User: Here are two sequences. The first is the target, a calcium-binding protein from Rhizobacter sp. Root1221: MSGGDGNDSQLGGAGSDTLDGNAGNDTLDGGAGNDSLDGGAGNDTYVFGRGSGSDRIFSNDTTVGKLDVVQLGAGIVPADIQLLRASDSLFLTILGTADRLEVYGFFSSDVTSGYRIEQIRFADGTTWDLATIKARALDATDRDDSLT
The second is the starting binder, a 94-residue minibinder: MNFFQKKIIKDALDFVKKNADKKIFTHEEAPDLMHNMVQFLKKKYKEVESKFFLKVKVGLFDRVPEEAKKNNGLVSLETLLKFTRETFIEKFNQ

A model of the two together, with the target as the first chain:
Amino acid sequence: MSGGDGNDSQLGGAGSDTLDGNAGNDTLDGGAGNDSLDGGAGNDTYVFGRGSGSDRIFSNDTTVGKLDVVQLGAGIVPADIQLLRASDSLFLTILGTADRLEVYGFFSSDVTSGYRIEQIRFADGTTWDLATIKARALDATDRDDSLT
Amino acid sequence: MNFFQKKIIKDALDFVKKNADKKIFTHEEAPDLMHNMVQFLKKKYKEVESKFFLKVKVGLFDRVPEEAKKNNGLVSLETLLKFTRETFIEKFNQ
């Protein structure tokens, strides 16, 4: 699916979808399935939660002052989330599920590239900023080695 | 492949050639050049659904960094041009 310029809301539904917000402040929800998402320029929100499947964000937004956000679904709390770095990508997994989100290139240029996502937001109002995301990705890698 | 599709590929290759400032790129630089090429084509070819260009970008973002890993983090301009042409052909055939 593609949005025009302007603030768009897109829902992919079931199946593997490709969503492109283009310019504007967009909200993209791939739904179920394995989806490829690019919010484009502007302040974009990527919805992710239980049942989302394996999604990938391919945004490279070099807009100065941008705020791109992953919004987690209802009932998801920080303890449910594992962040992991693999190569230059950030992976977010909802523990106990197969739901997995890749933010392609997040770690490029020491998290100063347009591939970065600035925040992960929980439905309860908890927000992880860049520093928290980076720290948890390294910490989760160590915990992943020790998980049972 | 039809004449319109060949025109798009030519424009993609011309963009990469014109906007490459060197012959060797790092794993961080190469995806940026590919992204900028895709954005250029999206603006030029508005009659083509933007999701097509996103599919091309996804294919390149899988392929280019993997090649860079094989070559000590580096990828040549010749390889970027080869991958660009091949990925567009692949996505046009789908």
Where do they meet?

Expert: Binder helices 2 and 3 lie across target strands and loops. The target offers acids (D20, D38, D88, E102), one nearby base (R56), aromatics (F58, Y104, Y115) and small polar residues such as N22, N60 and S108. On the binder, K42 pairs with D20, K57 with D38 and D62 with R56, while L54, V58 and F61 supply the greasy contacts. All of this, including every effect on binding, is computed from modeled structures and has not been tested by experiment.

User: Trial 1 joins two helix 2 mutations, E28D and H35Q. Binder E28 sits near the like-charged D88, rests on S108 and H-bonds to S109; H35 lies against N60. Is binding lost with E28D plus H35Q?

Expert: Yes, binding is predicted to decline, so the baseline stays. The model finds no dependable placement for the pair, so there are no new contacts to read. Aspartate keeps the charge near D88 but is shorter, which may weaken its reach to the serines. The two mutations can't be judged separately.

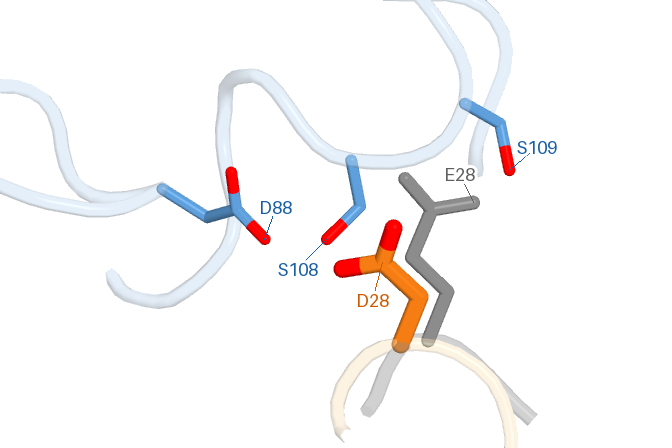
Binder E28D, old side chain gray and new one orange, near target D88, S108 and S109 in blue. In every panel, a dashed line is a polar contact in that particular model; the text follows the consensus of the predictions, so the two can differ.

User: Trial 2 is E28N alone, at that same spot facing D88, S108 and S109. Is it a gain-of-affinity substitution?

Expert: No, predicted affinity is about unchanged, and the baseline stays. N28 H-bonds to D88 but gives up the serine contacts, and neighboring H27 loses its own H-bond to D88. Removing the like charge probably helps about as much as the lost contacts hurt.

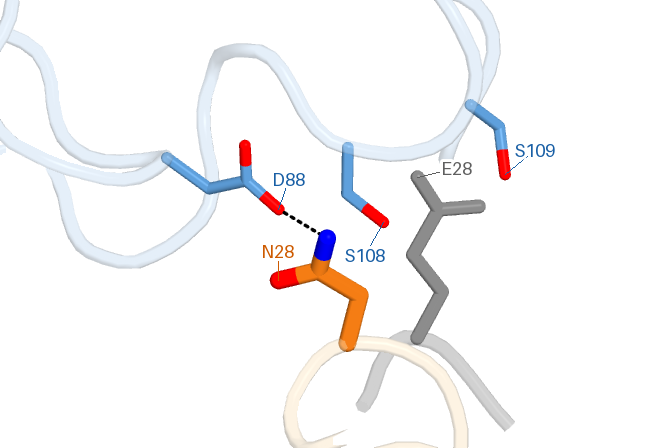
Binder E28N beside target D88, S108 and S109.

User: Trial 3 is D32N, also on helix 2, where D32 H-bonds to the target's N60 and Y115. Statement: D32N would impair recognition of the target. True?

Expert: Not true; recognition is predicted to stay steady, with the baseline kept. N32 only grazes N60 and Y115, and E28 loses its H-bond to the backbone of S109. Those losses would suggest a decline, so the contacts don't explain the result; perhaps D32's H-bonds contribute little.

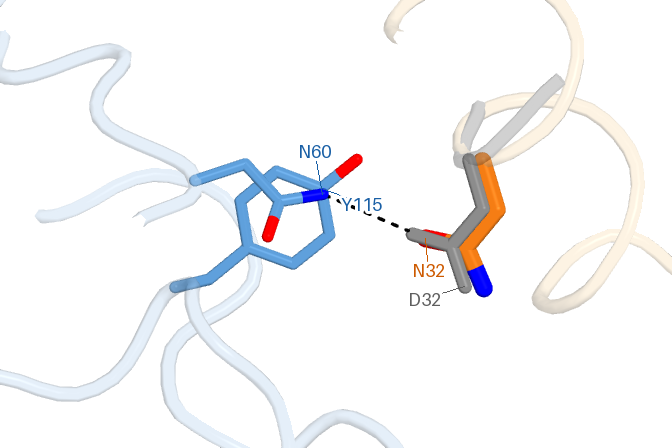
Binder D32N near target N60 and Y115.

User: Trial 4 is K42R, toward the end of helix 2. K42 forms a salt bridge with D20 and an H-bond to N22. After K42R, how well does this binder bind?

Expert: Probably less well than before, by the model's estimate; the baseline keeps K42. No reliable placement emerges for the variant. Since arginine is also positive, charge alone seems not to be enough here, and its larger head group may suit the spot beside D20 and N22 less well.

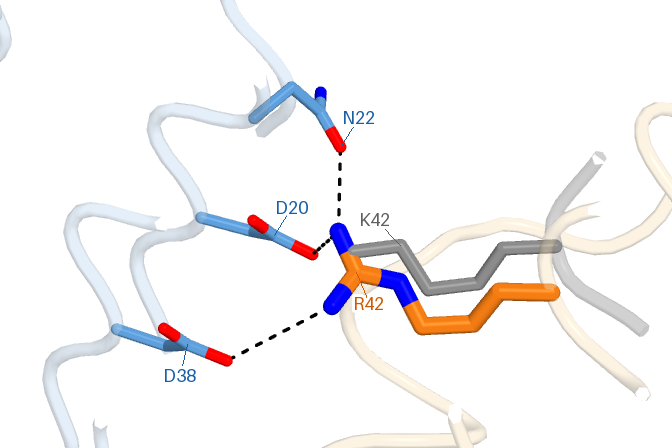
Binder K42R with target D20, N22 and D38.

User: Trial 5 is H35Y. H35 rests on N60 from the middle of helix 2. Is binding lost with H35Y?

Expert: Yes, a decline is predicted, and the baseline is unchanged. Again the model doesn't settle on a pose, so the cause can't be read from contacts. Tyrosine is larger than histidine, and that extra size may be hard to fit against N60.

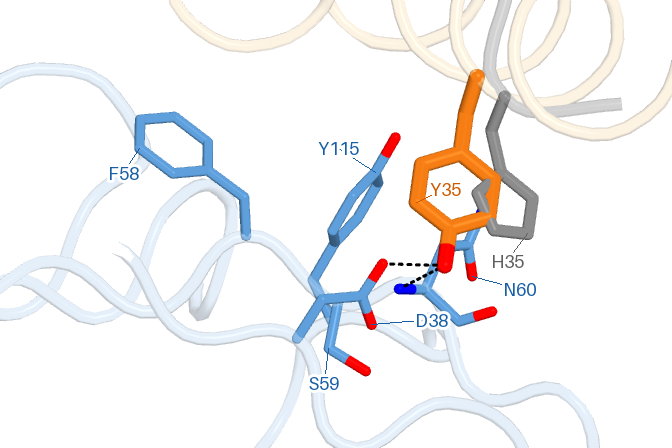
Binder H35Y near target F58, N60 and Y115.

User: Trial 6 moves to helix 3 with P65R. P65 merely skims Y104, with R56, S89 and E102 close by. Is P65R a gain-of-affinity substitution?

Expert: Yes, affinity is predicted to improve by a large margin, and P65R joins the baseline. R65 forms a salt bridge with E102, H-bonds to S89 and lies against Y104. It also sits near the like-charged R56, a cost that the new contacts likely outweigh: a long, positive side chain can pair with an acid that proline could not.

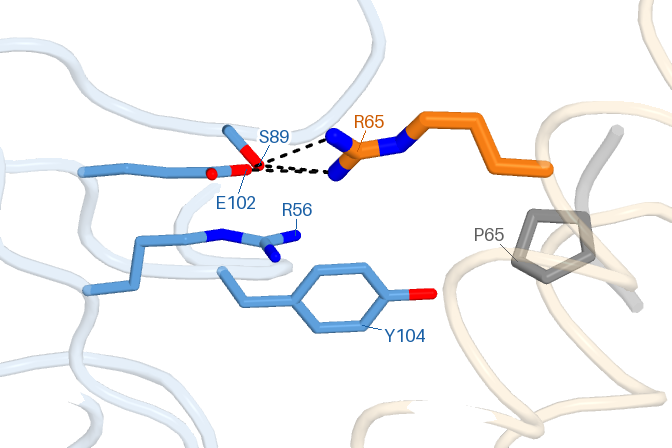
Binder P65R among target R56, S89, E102 and Y104.

User: Trial 7 combines K42T and R65L. K42 holds D20 and N22; R65 holds E102, S89 and Y104. Statement: K42T plus R65L would impair recognition of the target. True?

Expert: True, recognition is predicted to be impaired, and severely. The baseline keeps both K42 and R65. The model gives no trustworthy pose, so no new contacts can be described. Both mutations remove a positive charge that faced an acid, a plausible cause, but this trial can't divide the blame.

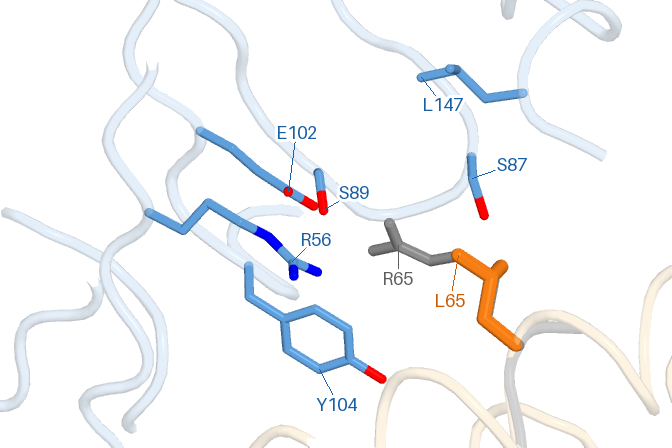
Binder R65L, laid onto the earlier design's pose, near target R56, S89, E102 and Y104.

User: Trial 8 is R65N alone, replacing the residue that reaches E102, S89 and Y104. After R65N, how well does this binder bind?

Expert: Probably less well than before, according to the prediction, so R65 stays in the baseline. N65 does no more than brush S87. Asparagine is shorter and uncharged, so it likely can't replace the salt bridge with E102.

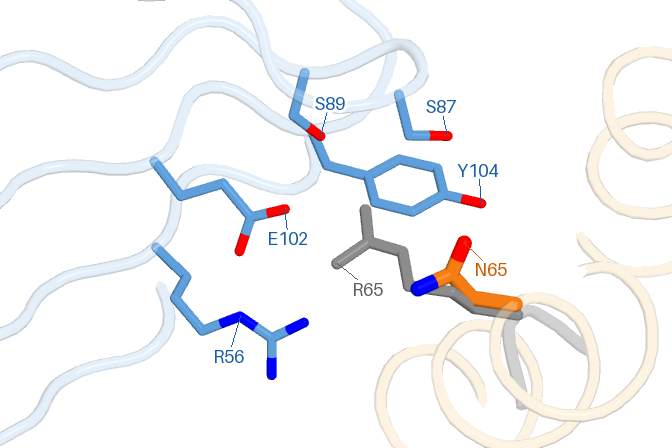
Binder R65N near target S87, S89, E102 and Y104.

User: Trial 9 returns to helix 2 with E28R. In the current baseline, E28 sits near like-charged D88 and rests on S108. Is binding lost with E28R?

Expert: No, it's predicted to be preserved at about the same level, and the baseline stays. R28 forms a salt bridge with D88 and lies against it, but it also comes near the target's R85, and H27 loses its H-bond to D88. The attraction to D88 is probably offset by those costs.

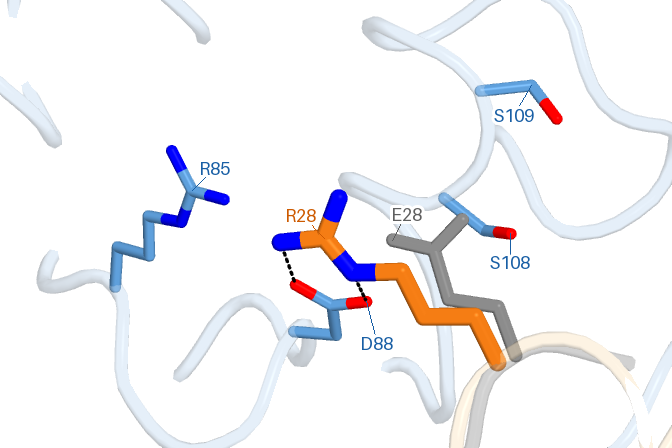
Binder E28R near target R85, D88 and S108.

User: Trial 10 pairs E28M with E86I. E28 has the contacts just described; E86, on helix 4, has no steady contact with the target. Is the pair a gain-of-affinity substitution?

Expert: Yes, affinity is predicted to improve plainly, and both mutations enter the baseline. M28 rests on S108 and Y115, while I86 still has no steady target contact. Elsewhere, K51's backbone H-bond to S2 and F61's packing on Y115 disappear. Methionine may help by removing the charge near D88 and adding a greasy surface for Y115, which asparagine and arginine did not. Still, E28M was not tried without E86I.

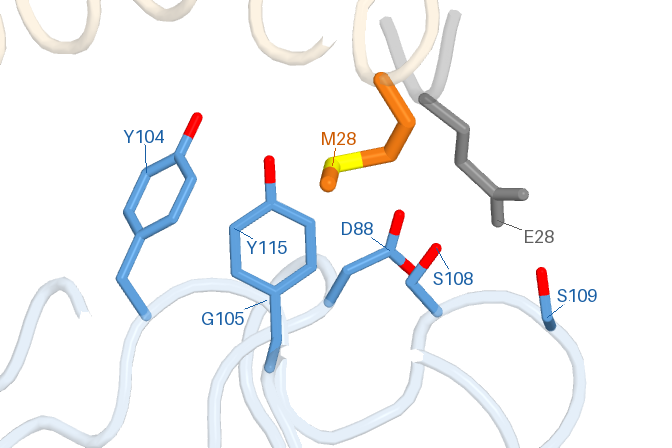
Binder E28M near target D88, S108 and Y115.

User: Trial 11 is V58W. V58 lies against F58 from the middle of helix 3. Statement: V58W would impair recognition of the target. True?

Expert: True, recognition is predicted to be impaired, by a large margin, so V58 remains. The model reaches no firm placement. Tryptophan is aromatic like F58 but far bulkier than valine, and there may be no room for it.

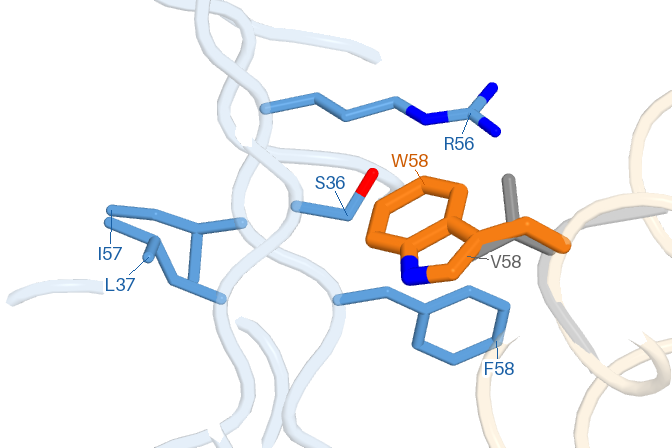
Binder V58W near target L37, R56 and F58.

User: Trial 12 pairs D14K with H27K. D14, on helix 1, has no steady target contact; H27, on helix 2, H-bonds to D88. After both, how well does this binder bind?

Expert: Probably about as well as before, on the model's estimate, and the baseline doesn't change. K27 forms a salt bridge with D88, and K14 still makes no steady contact. One polar contact with D88 appears simply to replace another; the separate effects remain unknown.

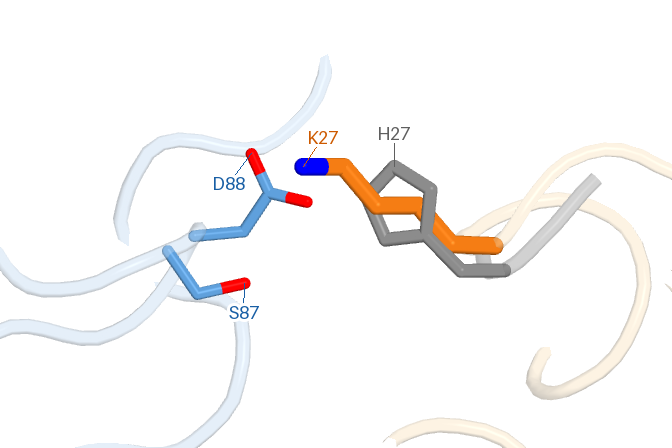
Binder H27K near target S87 and D88.

User: Trial 13 is P31A, within helix 2. P31 just grazes Y104 and Y115. Is binding lost with P31A?

Expert: No, it's predicted to be gained, plainly, and P31A joins the baseline. A31 still only grazes both tyrosines, but its neighbors change: H27 swaps its H-bond to D88 for one to Y104, M28 rests on Y104, and F61's backbone H-bonds to Y104. The smaller alanine may let the helices settle closer around that tyrosine.

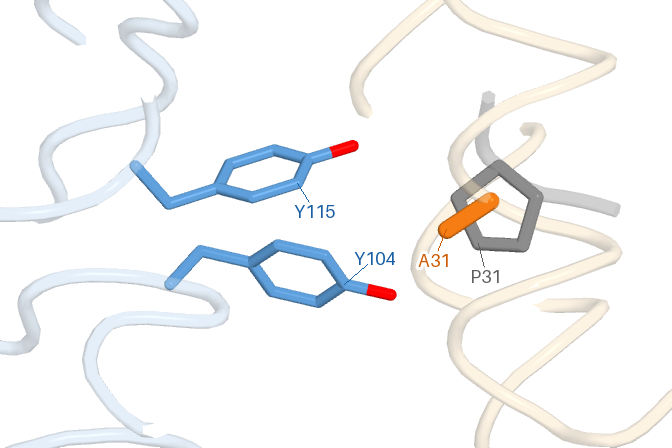
Binder P31A near target Y104 and Y115.

User: Trial 14 tries H35Y again, on the updated baseline, where H35 still lies against N60. Is it a gain-of-affinity substitution?

Expert: No, it's predicted to reduce affinity, this time by a lot, so H35 stays. Y35 keeps its contact with N60 and adds an H-bond to that residue's backbone, and K57 lies against F58. But F61 loses its backbone H-bond to Y104 and its packing on Y115. The larger tyrosine may gain locally while disturbing the fit around F61.

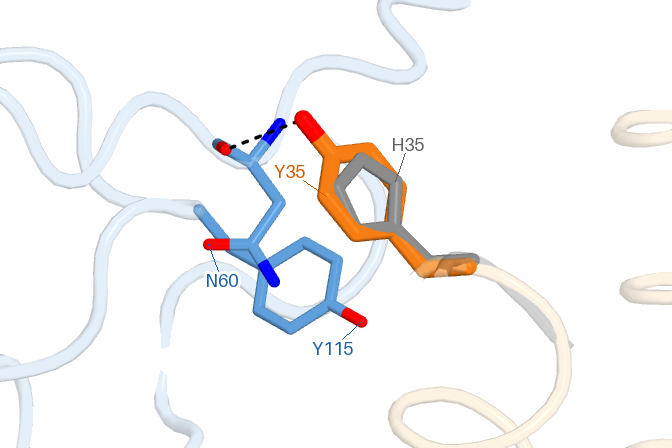
Binder H35Y near target N60 and Y115.

User: Trial 15 is R65G. R65 now touches S87 as well as Y104, H-bonds to S89 and pairs with E102. Statement: R65G would impair recognition of the target. True?

Expert: True, the model expects impaired recognition, and the baseline keeps R65. G65 has no steady target contact; S50's packing on D20 and F61's backbone H-bond to Y104 also go. With no side chain, glycine can't pair with E102, the likeliest reason.

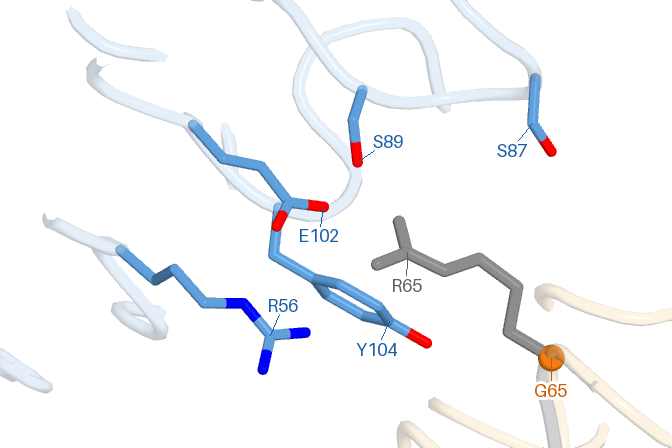
Binder R65G near target S87, S89, E102 and Y104.

User: Trial 16 is R65L by itself, facing the same S87, S89, E102 and Y104. After R65L, how well does this binder bind?

Expert: Probably less well than before, as modeled; R65 is retained. L65 only glances off S87, and F61's backbone H-bond to Y104 is lost. Leucine has bulk but no charge, so bulk alone seems a poor substitute beside E102.

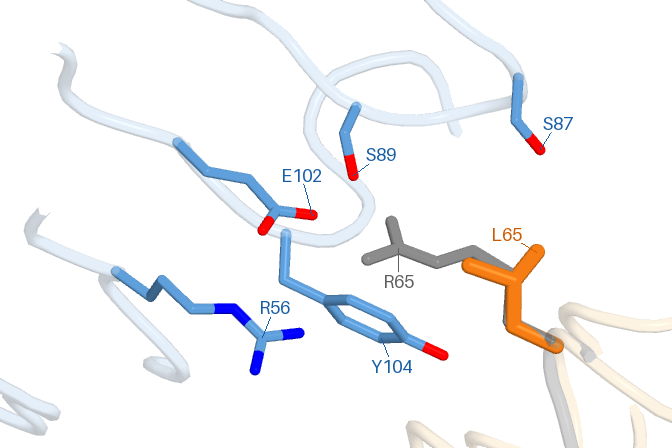
Binder R65L near target S87, S89, E102 and Y104.

User: Trial 17 is K69A, farther along helix 3, where K69 just reaches S87. Is binding lost with K69A?

Expert: No, it's predicted to be preserved, about level with the baseline, which stays. A69 has no steady target contact, and S50 no longer rests on D20. K69 had little contact to lose, which probably explains the small effect.

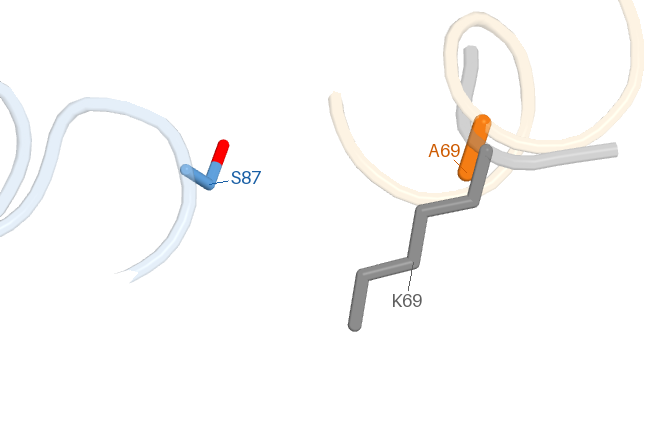
Binder K69A near target S87.

User: Trial 18 combines L54F and R65W on helix 3. L54 rests on T18, D20 and D38; R65 has the contacts already described. Is the pair a gain-of-affinity substitution?

Expert: No, it's predicted to reduce affinity greatly, so neither is kept. F54 spreads over T18, L19, S36, L37, D38 and F58, but W65 only skims S87. S50 loses its contacts with D20 and N22, and F61 its backbone H-bond to Y104. Losing R65's charge beside E102 is a likely contributor; whether L54F helps or hurts can't be told.

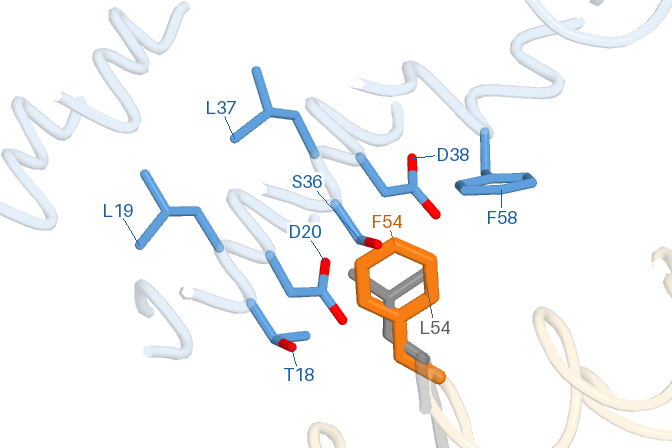
Binder L54F near target T18, L19, L37, D38 and F58.

User: Which design is the overall best, then?

Expert: The baseline after P31A, carrying P65R, E28M, E86I and P31A. It is predicted to bind far better than the start. Its sequence: MNFFQKKIIKDALDFVKKNADKKIFTHMEAADLMHNMVQFLKKKYKEVESKFFLKVKVGLFDRVREEAKKNNGLVSLETLLKFTRITFIEKFNQ

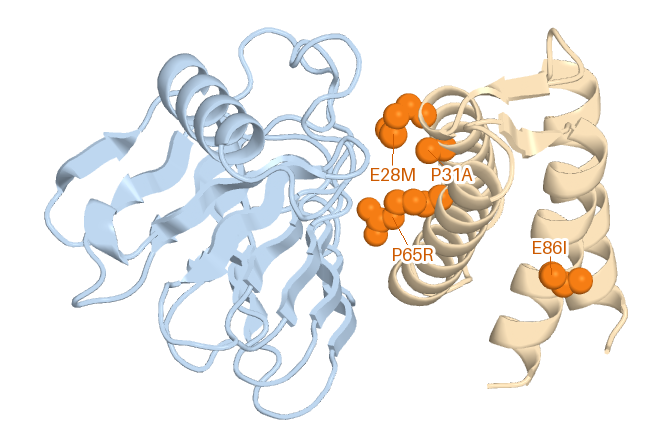
The whole final complex, target pale blue and binder pale orange, with side chains changed from the start as orange spheres.

User: What does this target want from a binder?

Expert: The predictions favor a long positive side chain at position 65, to pair with E102 and reach S89 and Y104; asparagine, glycine and leucine all fare worse there. At 42 they favor lysine, facing D20 and N22, over arginine. K57 and D62 pair with D38 and R56 in the final model, though neither was varied.

At 28, methionine looks best suited to the surface around Y104, S108 and Y115, with the doubt that it arrived alongside E86I. At 31, small alanine is favored over proline. Compact valine at 58 suits F58, and histidine at 35 suits N60; avoid tryptophan at the first and tyrosine at the second. F61 joins F58, Y104 and Y115, and several weaker variants lose part of its contact.

Positions 32 and 69 tolerate the mutations tried, as does 27 when changed together with 14. Finally, more contact at one position doesn't ensure better predicted binding: H35Y gains an H-bond and still falls well behind.